# Designing an antibody Fv against an XRE-family transcriptional regulator

The target is a Bacillota transcriptional regulator containing an XRE-family helix-turn-helix domain: MDSNTMGERIRTMLYEKGMTQKDLATAAGITEAAVSLYIKGDRVPRSTVLSKIAIALNTTPEYLIEGIPNDVKGELGYARRLIARNVEQMTKSEKMELINILMGADDDQ

The starting Fv, with its heavy (HC) and light (LC) chains each numbered sequentially, is: VH: QVQLQESGAGLVKPSETLSLTCGVAGGFIINYNWSWIRQPPGKGLEWIGEIDFSGITNYNPSLKSRVTISVDTSKSQFSLKLSSVTAADTAVYYCARLFNSEADGGSFDYWGQGTLVTVSS VL: DIQMTQSPSILSASVGDRVTITCRASQSVYRYLAWYQQKPGKAPTLVIYDASTLQSGVPSRFSGTESGTEFTLTISSLQPDDFATYYCQQDFSNTITFGQGTKLEIK

Backbone model:
Amino acid sequence: MDSNTMGERIRTMLYEKGMTQKDLATAAGITEAAVSLYIKGDRVPRSTVLSKIAIALNTTPEYLIEGIPNDVKGELGYARRLIARNVEQMTKSEKMELINILMGADDDQ
Amino acid sequence: QVQLQESGAGLVKPSETLSLTCGVAGGFIINYNWSWIRQPPGKGLEWIGEIDFSGITNYNPSLKSRVTISVDTSKSQFSLKLSSVTAADTAVYYCARLFNSEADGGSFDYWGQGTLVTVSS
Amino acid sequence: DIQMTQSPSILSASVGDRVTITCRASQSVYRYLAWYQQKPGKAPTLVIYDASTLQSGVPSRFSGTESGTEFTLTISSLQPDDFATYYCQQDFSNTITFGQGTKLEIK
């Protein structure tokens, strides 16, 4: 089950930025009713509208949808949470692949 | 003024892949979602799926296993591939632009003229 | 998937008549509903979006209303150009669905 939804991420970012839902609606060029639906999780915005929301919040669609941060520190934090959430469901082969990446099978990244 | 035009083979054999291209002229591809919609002869409309300029797709679940939609922004084109076709896939195929209102309501404000694709031996 | 059910399937009317076409959603779609007109051999054209907003260039005799899960398209004084098939379409869910159509025929 998701621990953070897109709506929760939007709500958190509004709080952090001192913005209201009305402020987001105005900045994204959509109605407050539409913003309310997204925050409640009753509707998912189409990718083009999601891009407008992301720009208004100074973030990325990837962060809003999946919580994937667009900087290195956030990316590592997200990767750690993703692994922790899924480790009990991973096959032995999948676990070994991750271990190989972590232990230095790095090809110029 | 935006204009959309479908192109591709009008006859496809059963079990093969239907392949169409939609050319977009007179408008900006990057601000919209683009859809394929089909209409069997004498029947209603069925949404196949959509794509945006970055390549993000959303497919009708009833067709998802057989559908691939792609976009080439440098050519202002998007395409449809529908695999493993049967006679049930015979239809007029439309490409269409999805317009999002301020309420985030999507509707199709520009359509191609449509192209009939017949699936026959 | 949200099912959109139109009624009637066929409507016969005369020029000058007031006609109403109904579309019922299987669940709430809020105001995320559009109406299209399609003439034989042609692509559909957008008439109304957001349940009641007229598309640019559409005559004011067309109007849309909503009540709960029921949506109506009304043509206040039918013109010869209005004989066509009409479709409703919802965009509330991730899967766009259309009604099965209403054919408006000359009486």
């Amino acid at each position: 089950m998701d621990s953070n939804t897109m709506g929760e991420r939007i709500r958190t970012m509004l709080y952090e930025k001192g913005m209201t839902q009305k402020d987001l609606a105005t900045a994204a060029g959509i109605t407050e009713a539409a913003v309310s639906l997204y925050i409640k999780g009753d509707r998912v915005p189409r990718s083009t509208v999601l891009s407008k929301i992301a720009i208004a919040l100074n973030t990325t669609p990837e962060y809003l949808i999946e919580g994937i941060p667009n900087d290195v520190k956030g990316e590592l934090g997200y990767a750690r949470r993703l692994i922790a959430r899924n480790v009990e469901q991973m096959t032995k082969s999948e676990k070994m692949e991750l271990i190989n990446i972590l232990m230095g099978a790095d090809d110029d990244q | 003024q935006v204009q959309l035009q479908e192109s591709g083979a009008g006859l496809v054999k059963p079990s093969e892949t239907l392949s169409l291209t939609c050319g977009v002229a007179g408008g900006f591809i990057i601000n919209y979602n683009w859809s394929w919609i089909r209409q069997p002869p004498g029947k209603g409309l069925e949404w196949i799926g959509e794509i945006d300029f970055s390549g993000i797709t959303n497919y009708n679940p009833s067709l998802k296993s057989r559908v691939t939609i792609s976009v080439d922004t440098s050519k202002s084109q998007f395409s449809l591939k529908l695999s493993s076709v049967t006679a049930a896939d015979t239809a007029v195929y439309y490409c269409a632009r999805l317009f999002n209102s301020e309420a985030d309501g999507g509707s199709f404000d520009y359509w191609g003229q449509g192209t009939l694709v017949t699936v026959s031996s | 998937d949200i099912q959109m059910t139109q009624s009637p399937s066929i409507l016969s009317a005369s020029v000058g008549d007031r006609v109403t076409i109904t579309c019922r959603a299987s669940q709430s779609v809020y105001r995320y509903l559009a109406w299209y007109q399609q003439k034989p051999g042609k692509a559909p054209t957008l008439v109304i979006y957001d349940a009641s907003t007229l598309q640019s260039g559409v005559p004011s005799r067309f109007s849309g209303t909503e009540s709960g899960t029921e949506f109506t398209l009304t043509i206040s004084s039918l013109q010869p150009d209005d004989f066509a098939t009409y479709y409703c379409q919802q965009d509330f869910s991730n899967t766009i669905t259309f009604g099965q159509g209403t054919k408006l025929e000359i009486k």

All structures and changes in binding are computed predictions, and none has been checked by measurement.

## The LC tyrosines and HC asparagines

How is a variant with HC Glu102Val, LC Tyr32Glu and LC Asp91Trp expected to bind compared with the starting design, our first template? HC Glu102 pairs backbones with target Thr31, LC Tyr32 lies against target Leu37 and Arg43, and LC Asp91 salt-bridges target Arg43 and Arg46.

It is predicted to bind far more weakly, so the template stays. No reliable pose emerges, but losing the tyrosine ring or crowding the target arginines with tryptophan could be responsible.

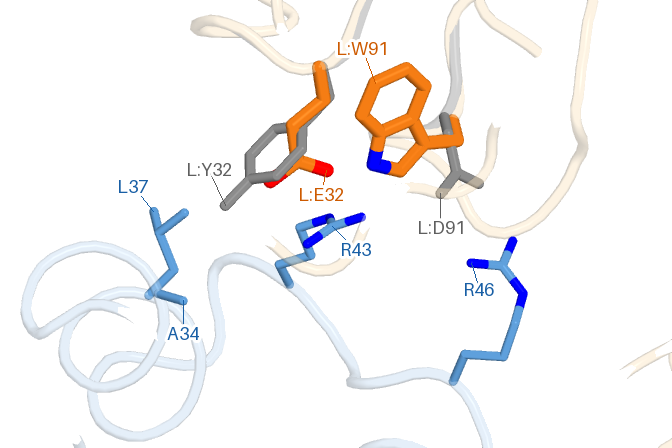
LC Asp91Trp and Tyr32Glu near target Leu37, Arg43 and Arg46, with old side chains gray, new ones orange and target residues blue. Dashes in these pictures mark polar contacts in a single prediction; a bond that most other predictions lack is treated as absent in the text.

Are HC Asn33His and LC Tyr30Lys predicted to leave the target bound more firmly? HC Asn33 touches target Arg46 and hydrogen-bonds to Ser47 and Thr48, while LC Tyr30 rests on target Leu37.

No, less firmly in the prediction, and both are dropped. The histidine keeps the bond to target Ser47 but not Thr48, the lysine only grazes Leu37, and HC Asn100 loses its hydrogen bonds to the target. Either substitution could carry the cost.

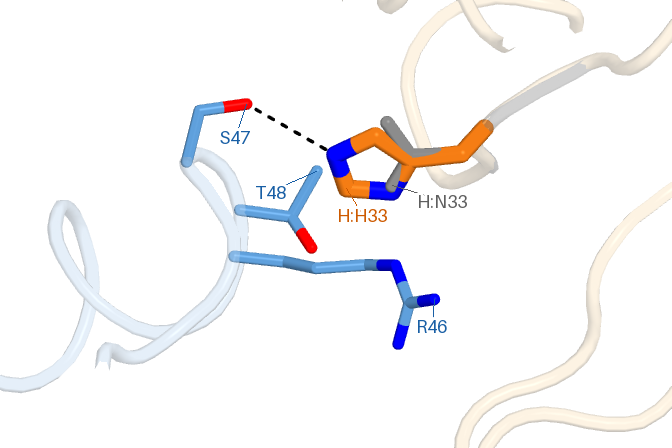
HC Asn33His beside target Arg46, Ser47 and Thr48.

Would HC Ile30Ser and Asn100Ile help or hurt? HC Ile30 makes no lasting contact, whereas HC Asn100 hydrogen-bonds to target Arg46 and Thr48 and touches Val49.

They are predicted to help, and this variant becomes the template. HC Ile100 lies against target Arg46 and HC Asp104 settles against target Arg43, although HC Asn33 loosens. Isoleucine may suit the arginine's hydrocarbon stem, but the trial does not separate the substitutions.

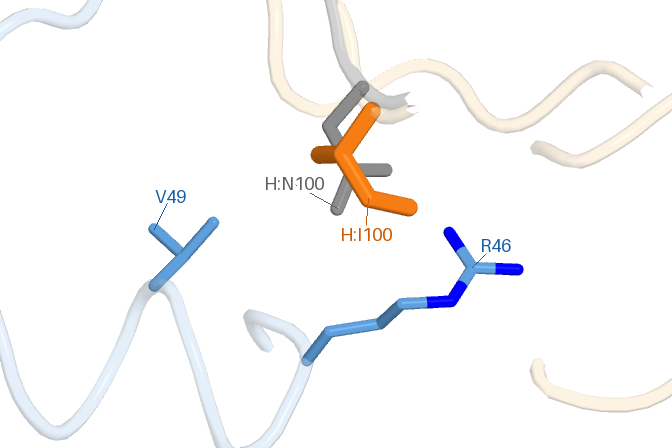
HC Asn100Ile beside target Arg46 and Val49.

## The acidic residues around target Arg43 and Arg46

How does computed binding change with HC Asp52Thr, Ile100Tyr and Asp104Gln plus LC Phe92Glu? HC Asp52 hydrogen-bonds to target Ser47, and HC Ile100 touches target Arg46. HC Asp104 bonds to target Tyr38 and salt-bridges Arg43, which LC Phe92 also contacts.

Predicted binding is much weaker, and the template stands. The variant cannot be placed with certainty. Losing the charge at HC 104 is one plausible cause among several.

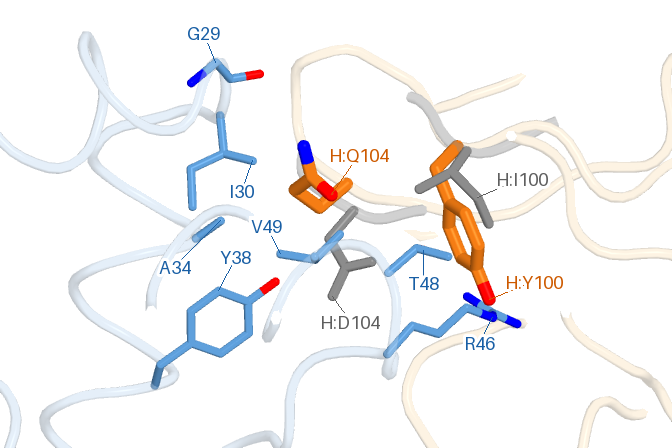
HC Asp104Gln and Ile100Tyr near target Tyr38, Arg46, Thr48 and Val49.

Is the target expected to be held more firmly with HC Leu98Ile and Asp104Tyr plus LC Asp91Ser and Phe92Tyr? HC Leu98 leans on target Arg46, both aspartates pair with target Arg43, and LC Phe92 lies against that same arginine.

No, the computed hold is far weaker, and the set is discarded. With no dependable structure, we can only infer that stripping charge from around target Arg43, or forcing a ring into HC 104, is costly.

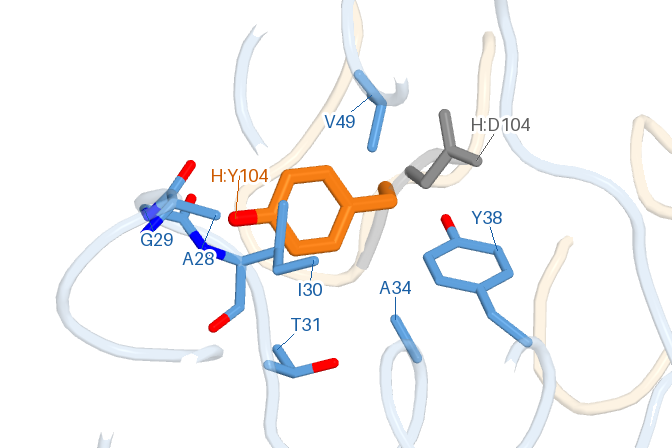
HC Asp104Tyr near target Thr31, Ala34, Tyr38 and Val49.

Would HC Asn33His, Glu50Lys and Asp52Ser with LC Tyr32Phe help or hurt? HC Asn33 now only brushes the target, HC Glu50 salt-bridges target Arg46, and HC Asp52 and LC Tyr32 hydrogen-bond to target Ser47 and Arg43, respectively.

They are expected to hurt badly, and none is kept. The new contacts are uncertain, but lysine would face a like charge, and phenylalanine lacks tyrosine's hydrogen-bonding hydroxyl.

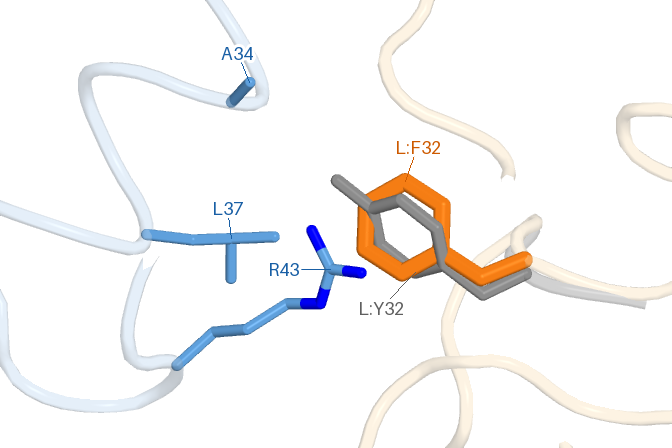
LC Tyr32Phe near target Ala34, Leu37 and Arg43.

How does the HC Glu50Lys and Gly105Val variant compare with the template? The glutamate pairs with target Arg46, while the glycine skims target Arg43 and Arg46.

It is predicted to bind far more weakly and is set aside. Again no clear pose forms. Charge reversal beside target Arg46 is the likeliest cause, though valine could also strain the loop.

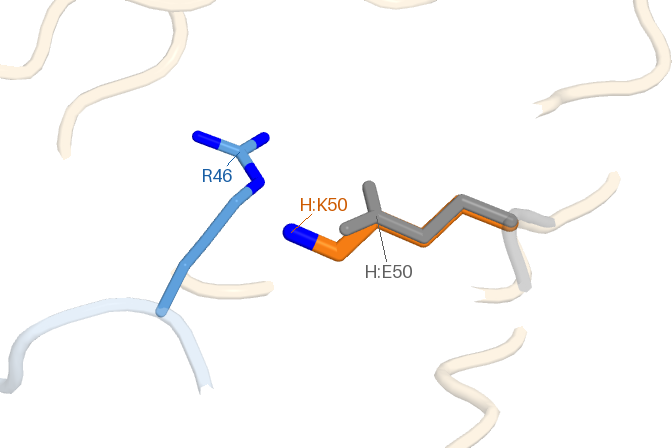
HC Glu50Lys beside target Arg46.

## The rim at target Leu37, Val44 and Thr48

Do HC Gly105Trp and LC Tyr30Met give a firmer predicted grip? The glycine lies at the fringe of target Arg43 and Arg46, and the tyrosine covers target Leu37.

No, the modelled grip is weaker, so the template remains. Methionine still meets target Leu37, and tryptophan adds little contact. HC Asp104 gains a bond to the target Arg46 backbone but no longer presses against Arg43, which also loses its hydrogen bond with LC Tyr32. That loosening may explain the result.

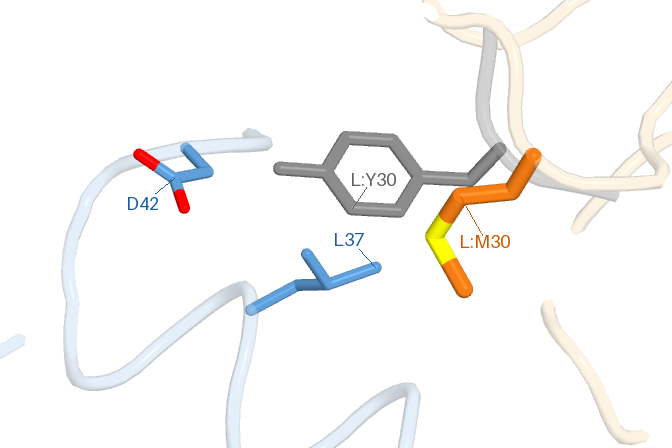
LC Tyr30Met beside target Leu37 and Asp42.

Would HC Ile29Ser, Phe53Leu and Gly55Ser with LC Asn94Tyr help or hurt? Of these HC residues, only Phe53 steadily touches the target, at Thr48. LC Asn94 just reaches target Val44.

Neither, really: predicted binding is about the same, and the template is unchanged. LC Tyr94 rests on target Val44 while HC Leu53 lets go of target Thr48, so gain and loss may cancel.

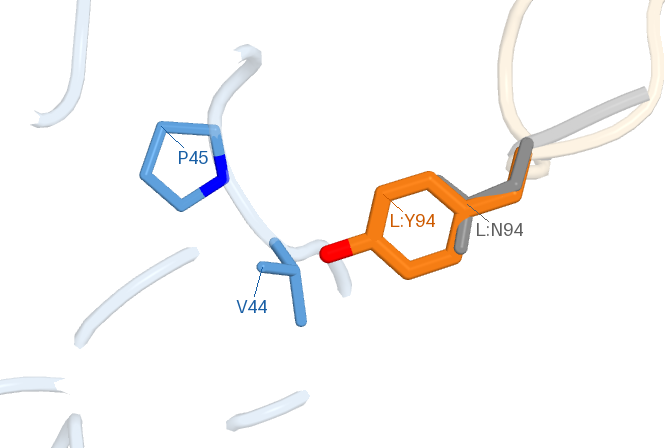
LC Asn94Tyr beside target Val44 and Pro45.

How is the Fv expected to bind with HC Tyr32Asp, HC Phe53Leu and LC Asn94Arg? HC Tyr32 has no regular partner, HC Phe53 sits on target Thr48, and LC Asn94 grazes target Val44.

It is predicted to bind more tightly and becomes the template. LC Arg94 lies along target Val44, while HC Leu53 again loses contact. Hydrogen bonds appear between the HC Ala103 backbone and target Arg43, and between HC Asp104 and the target Arg46 backbone. Since the previous trial also included HC Phe53Leu, the new aspartate or arginine seems a likelier source of the gain.

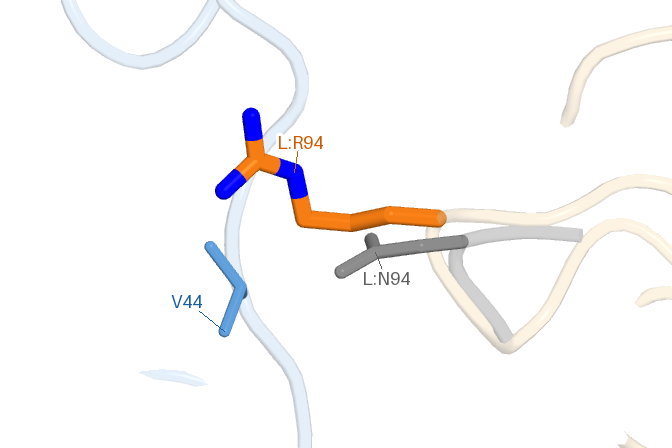
LC Asn94Arg beside target Val44.

## CDR-H3 and its neighboring loops

Are HC Leu98Val, HC Ile100Val and LC Tyr32Arg expected to secure the target more firmly? HC Leu98 brushes target Arg46 and HC Ile100 rests on it, while LC Tyr32 touches target Leu37 and hydrogen-bonds to Arg43.

No, far less firmly by prediction, and they are dropped. The valines keep similar contacts, but LC Arg32 loses target Leu37 and brings positive charge close to Arg43, whose bond with HC Ala103 also disappears. Repulsion probably contributes.

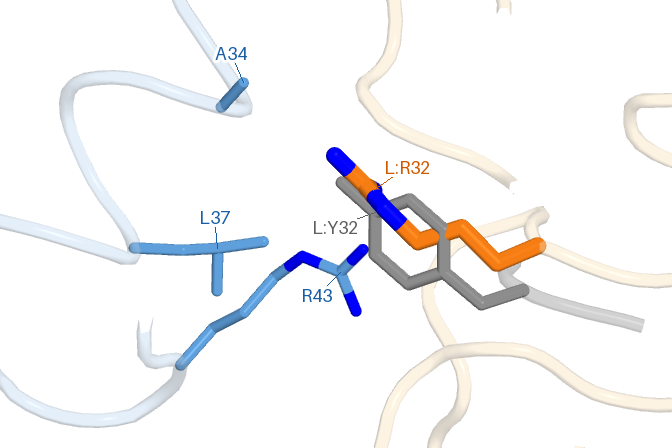
LC Tyr32Arg near target Ala34, Leu37 and Arg43.

Would HC Asn31Leu and Ala103Ser with LC Arg31Ile and Asp91Ser help or hurt? HC Asn31 skims target Lys52, the HC Ala103 backbone bonds to target Arg43, and LC Arg31 has no stable contact. LC Asp91 salt-bridges target Arg43 and Arg46.

They are predicted to help, giving a new template. LC Ser91 gives up the salt bridges but has backbone hydrogen bonds to both arginines. HC Asp104 nestles against them, and HC Asn33 regains its bond to target Thr48. The other new residues make little contact, and HC Asp52, Ile56 and Ile100 lose some packing. A small residue at LC 91 may let the arginines settle differently, though no substitution can be credited alone.

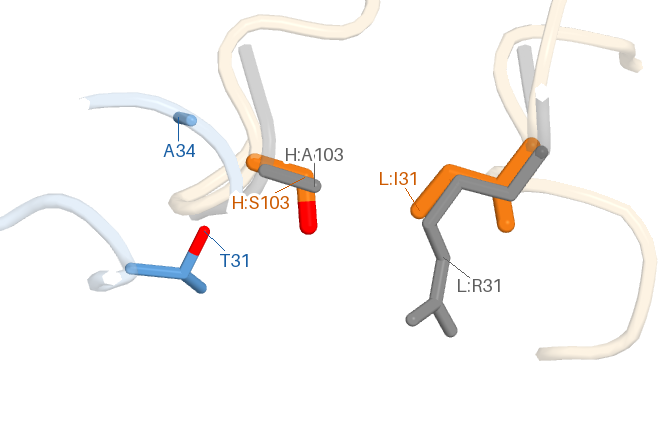
HC Ala103Ser and LC Arg31Ile with target Thr31 and Ala34.

How does the HC Asn33Ser and Glu102Leu variant compare with this template? The asparagine hydrogen-bonds to target Thr48, and the glutamate pairs backbones with target Thr31.

Its predicted binding is weaker, so it is not kept. Leucine preserves the backbone bond, but serine loses touch with the target, perhaps because it is too short.

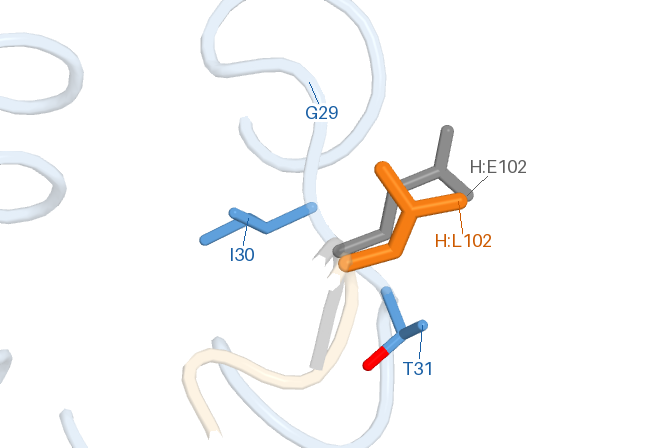
HC Glu102Leu beside target Gly29, Ile30 and Thr31.

Is the target predicted to be bound more firmly after HC Asn58Asp, HC Asp104Ser and LC Ser91Arg? HC Asn58 grazes target Arg46, HC Asp104 engages target Tyr38, Arg43, Arg46 and Val49, and the LC Ser91 backbone bonds to both arginines.

No, much less firmly as modelled, and the template stays. No trustworthy pose results. Removing a central acid while adding positive charge beside the target arginines is probably a poor match.

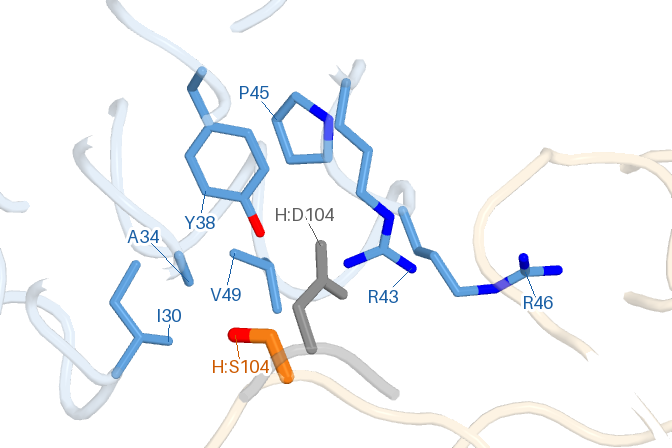
HC Asp104Ser among target Tyr38, Arg43, Arg46 and Val49.

## CDR-H2 at target Arg46 and Ser47

Would HC Glu50Tyr, HC Glu102Gln and LC Ile96Tyr help or hurt? HC Glu50 salt-bridges target Arg46, LC Ile96 lies against that arginine, and HC Glu102 holds the target Thr31 backbone.

They are predicted to hurt greatly and are discarded. HC Gln102 keeps the backbone bond, and LC Tyr96 hydrogen-bonds to target Arg46. However, that arginine loses its salt bridge and a bond to the LC Arg94 backbone, which likely outweighs the gain.

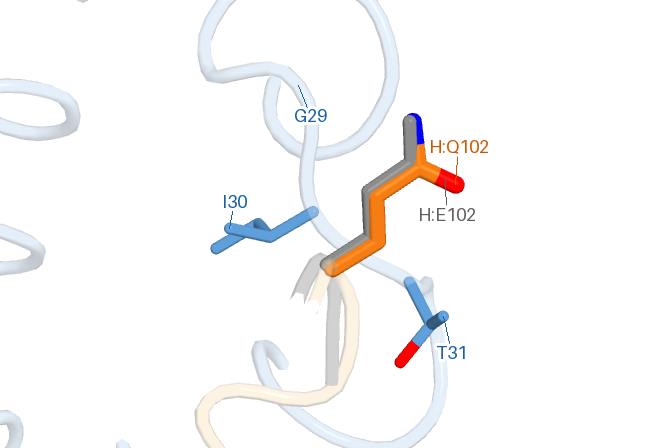
HC Glu102Gln beside target Gly29, Ile30 and Thr31.

How does predicted binding respond to HC Asp52Ile and LC Ile96Gln? The aspartate hydrogen-bonds to target Ser47, and the LC isoleucine supports target Arg46.

Computed binding is far weaker, and neither is retained. The pose shifts: HC Ile52 touches target Ser47 without bonding, and LC Gln96 scarcely reaches target Arg46. HC Asn33 and LC Arg94 also lose their hydrogen bonds, suggesting that one or both original residues help align the interface.

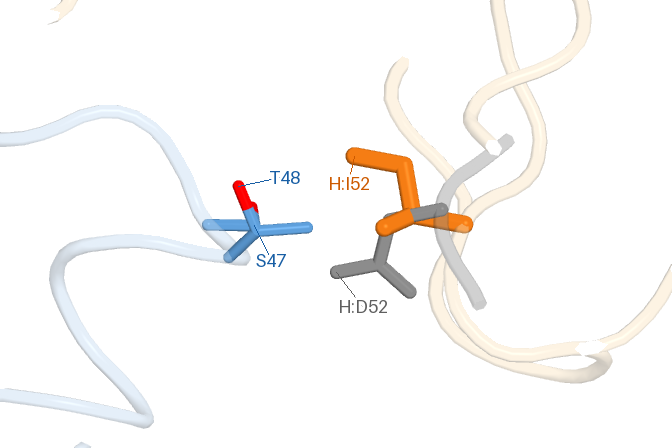
HC Asp52Ile beside target Ser47 and Thr48.

Are HC Glu50Arg, Glu102Gln and Ser103Thr with LC Tyr32Asp expected to leave the target held more firmly? HC Glu50 pairs with target Arg46 and HC Glu102 with the target Thr31 backbone. HC Ser103 makes only glancing contacts, while LC Tyr32 covers target Leu37 and Arg43.

No, the predicted hold is far weaker, and the template stands. The contacts cannot be assigned, but repulsion at target Arg46 and loss of the tyrosine ring are plausible causes.

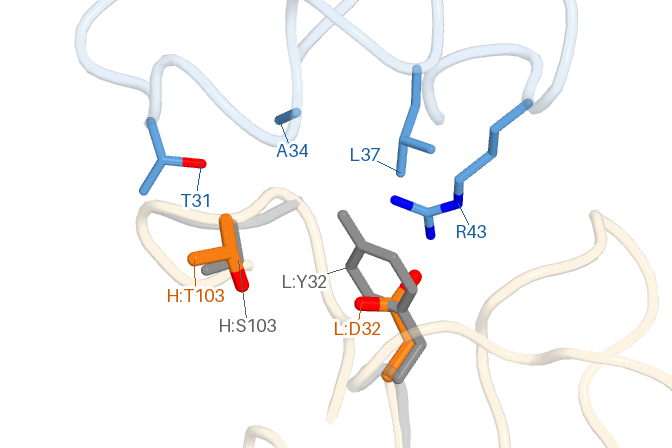
LC Tyr32Asp and HC Ser103Thr near target Thr31, Ala34, Leu37 and Arg43.

## The whole interface

The best design comes from the twelfth trial and is predicted to bind far better than the start. It carries HC Ile30Ser, Asn31Leu, Tyr32Asp, Phe53Leu, Asn100Ile and Ala103Ser, with LC Arg31Ile, Asp91Ser and Asn94Arg.

Its sequence is: VH: QVQLQESGAGLVKPSETLSLTCGVAGGFISLDNWSWIRQPPGKGLEWIGEIDLSGITNYNPSLKSRVTISVDTSKSQFSLKLSSVTAADTAVYYCARLFISESDGGSFDYWGQGTLVTVSS VL: DIQMTQSPSILSASVGDRVTITCRASQSVYIYLAWYQQKPGKAPTLVIYDASTLQSGVPSRFSGTESGTEFTLTISSLQPDDFATYYCQQSFSRTITFGQGTKLEIK

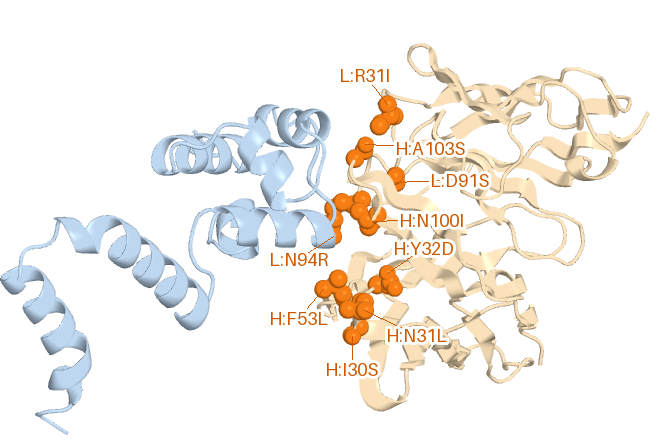
The final complex, with the target pale blue, the binder pale orange and side chains that differ from the start as orange spheres.

The predictions favor a binder built around target Arg43 and Arg46. Acids at HC 50 and 104 supply salt bridges, LC Tyr32, Phe92 and Ile96 provide aromatic or aliphatic packing, and the backbone of LC 91 to 94 adds hydrogen bonds. LC 91 need not be acidic: serine fits there, whereas variants with tryptophan or arginine fare poorly.

Around this core, they favor HC Asn33 and Asp52 as polar partners for target Thr48 and Ser47, and LC Tyr30 against target Leu37 and Asp42. HC 102 meets target Thr31 through its backbone, a contact that survives with leucine or glutamine.

Because every trial combines substitutions, these preferences remain inferences. The predictions argue most strongly against positive charge at HC 50, LC 32 or LC 91, removing either central acid, and replacing LC Tyr32.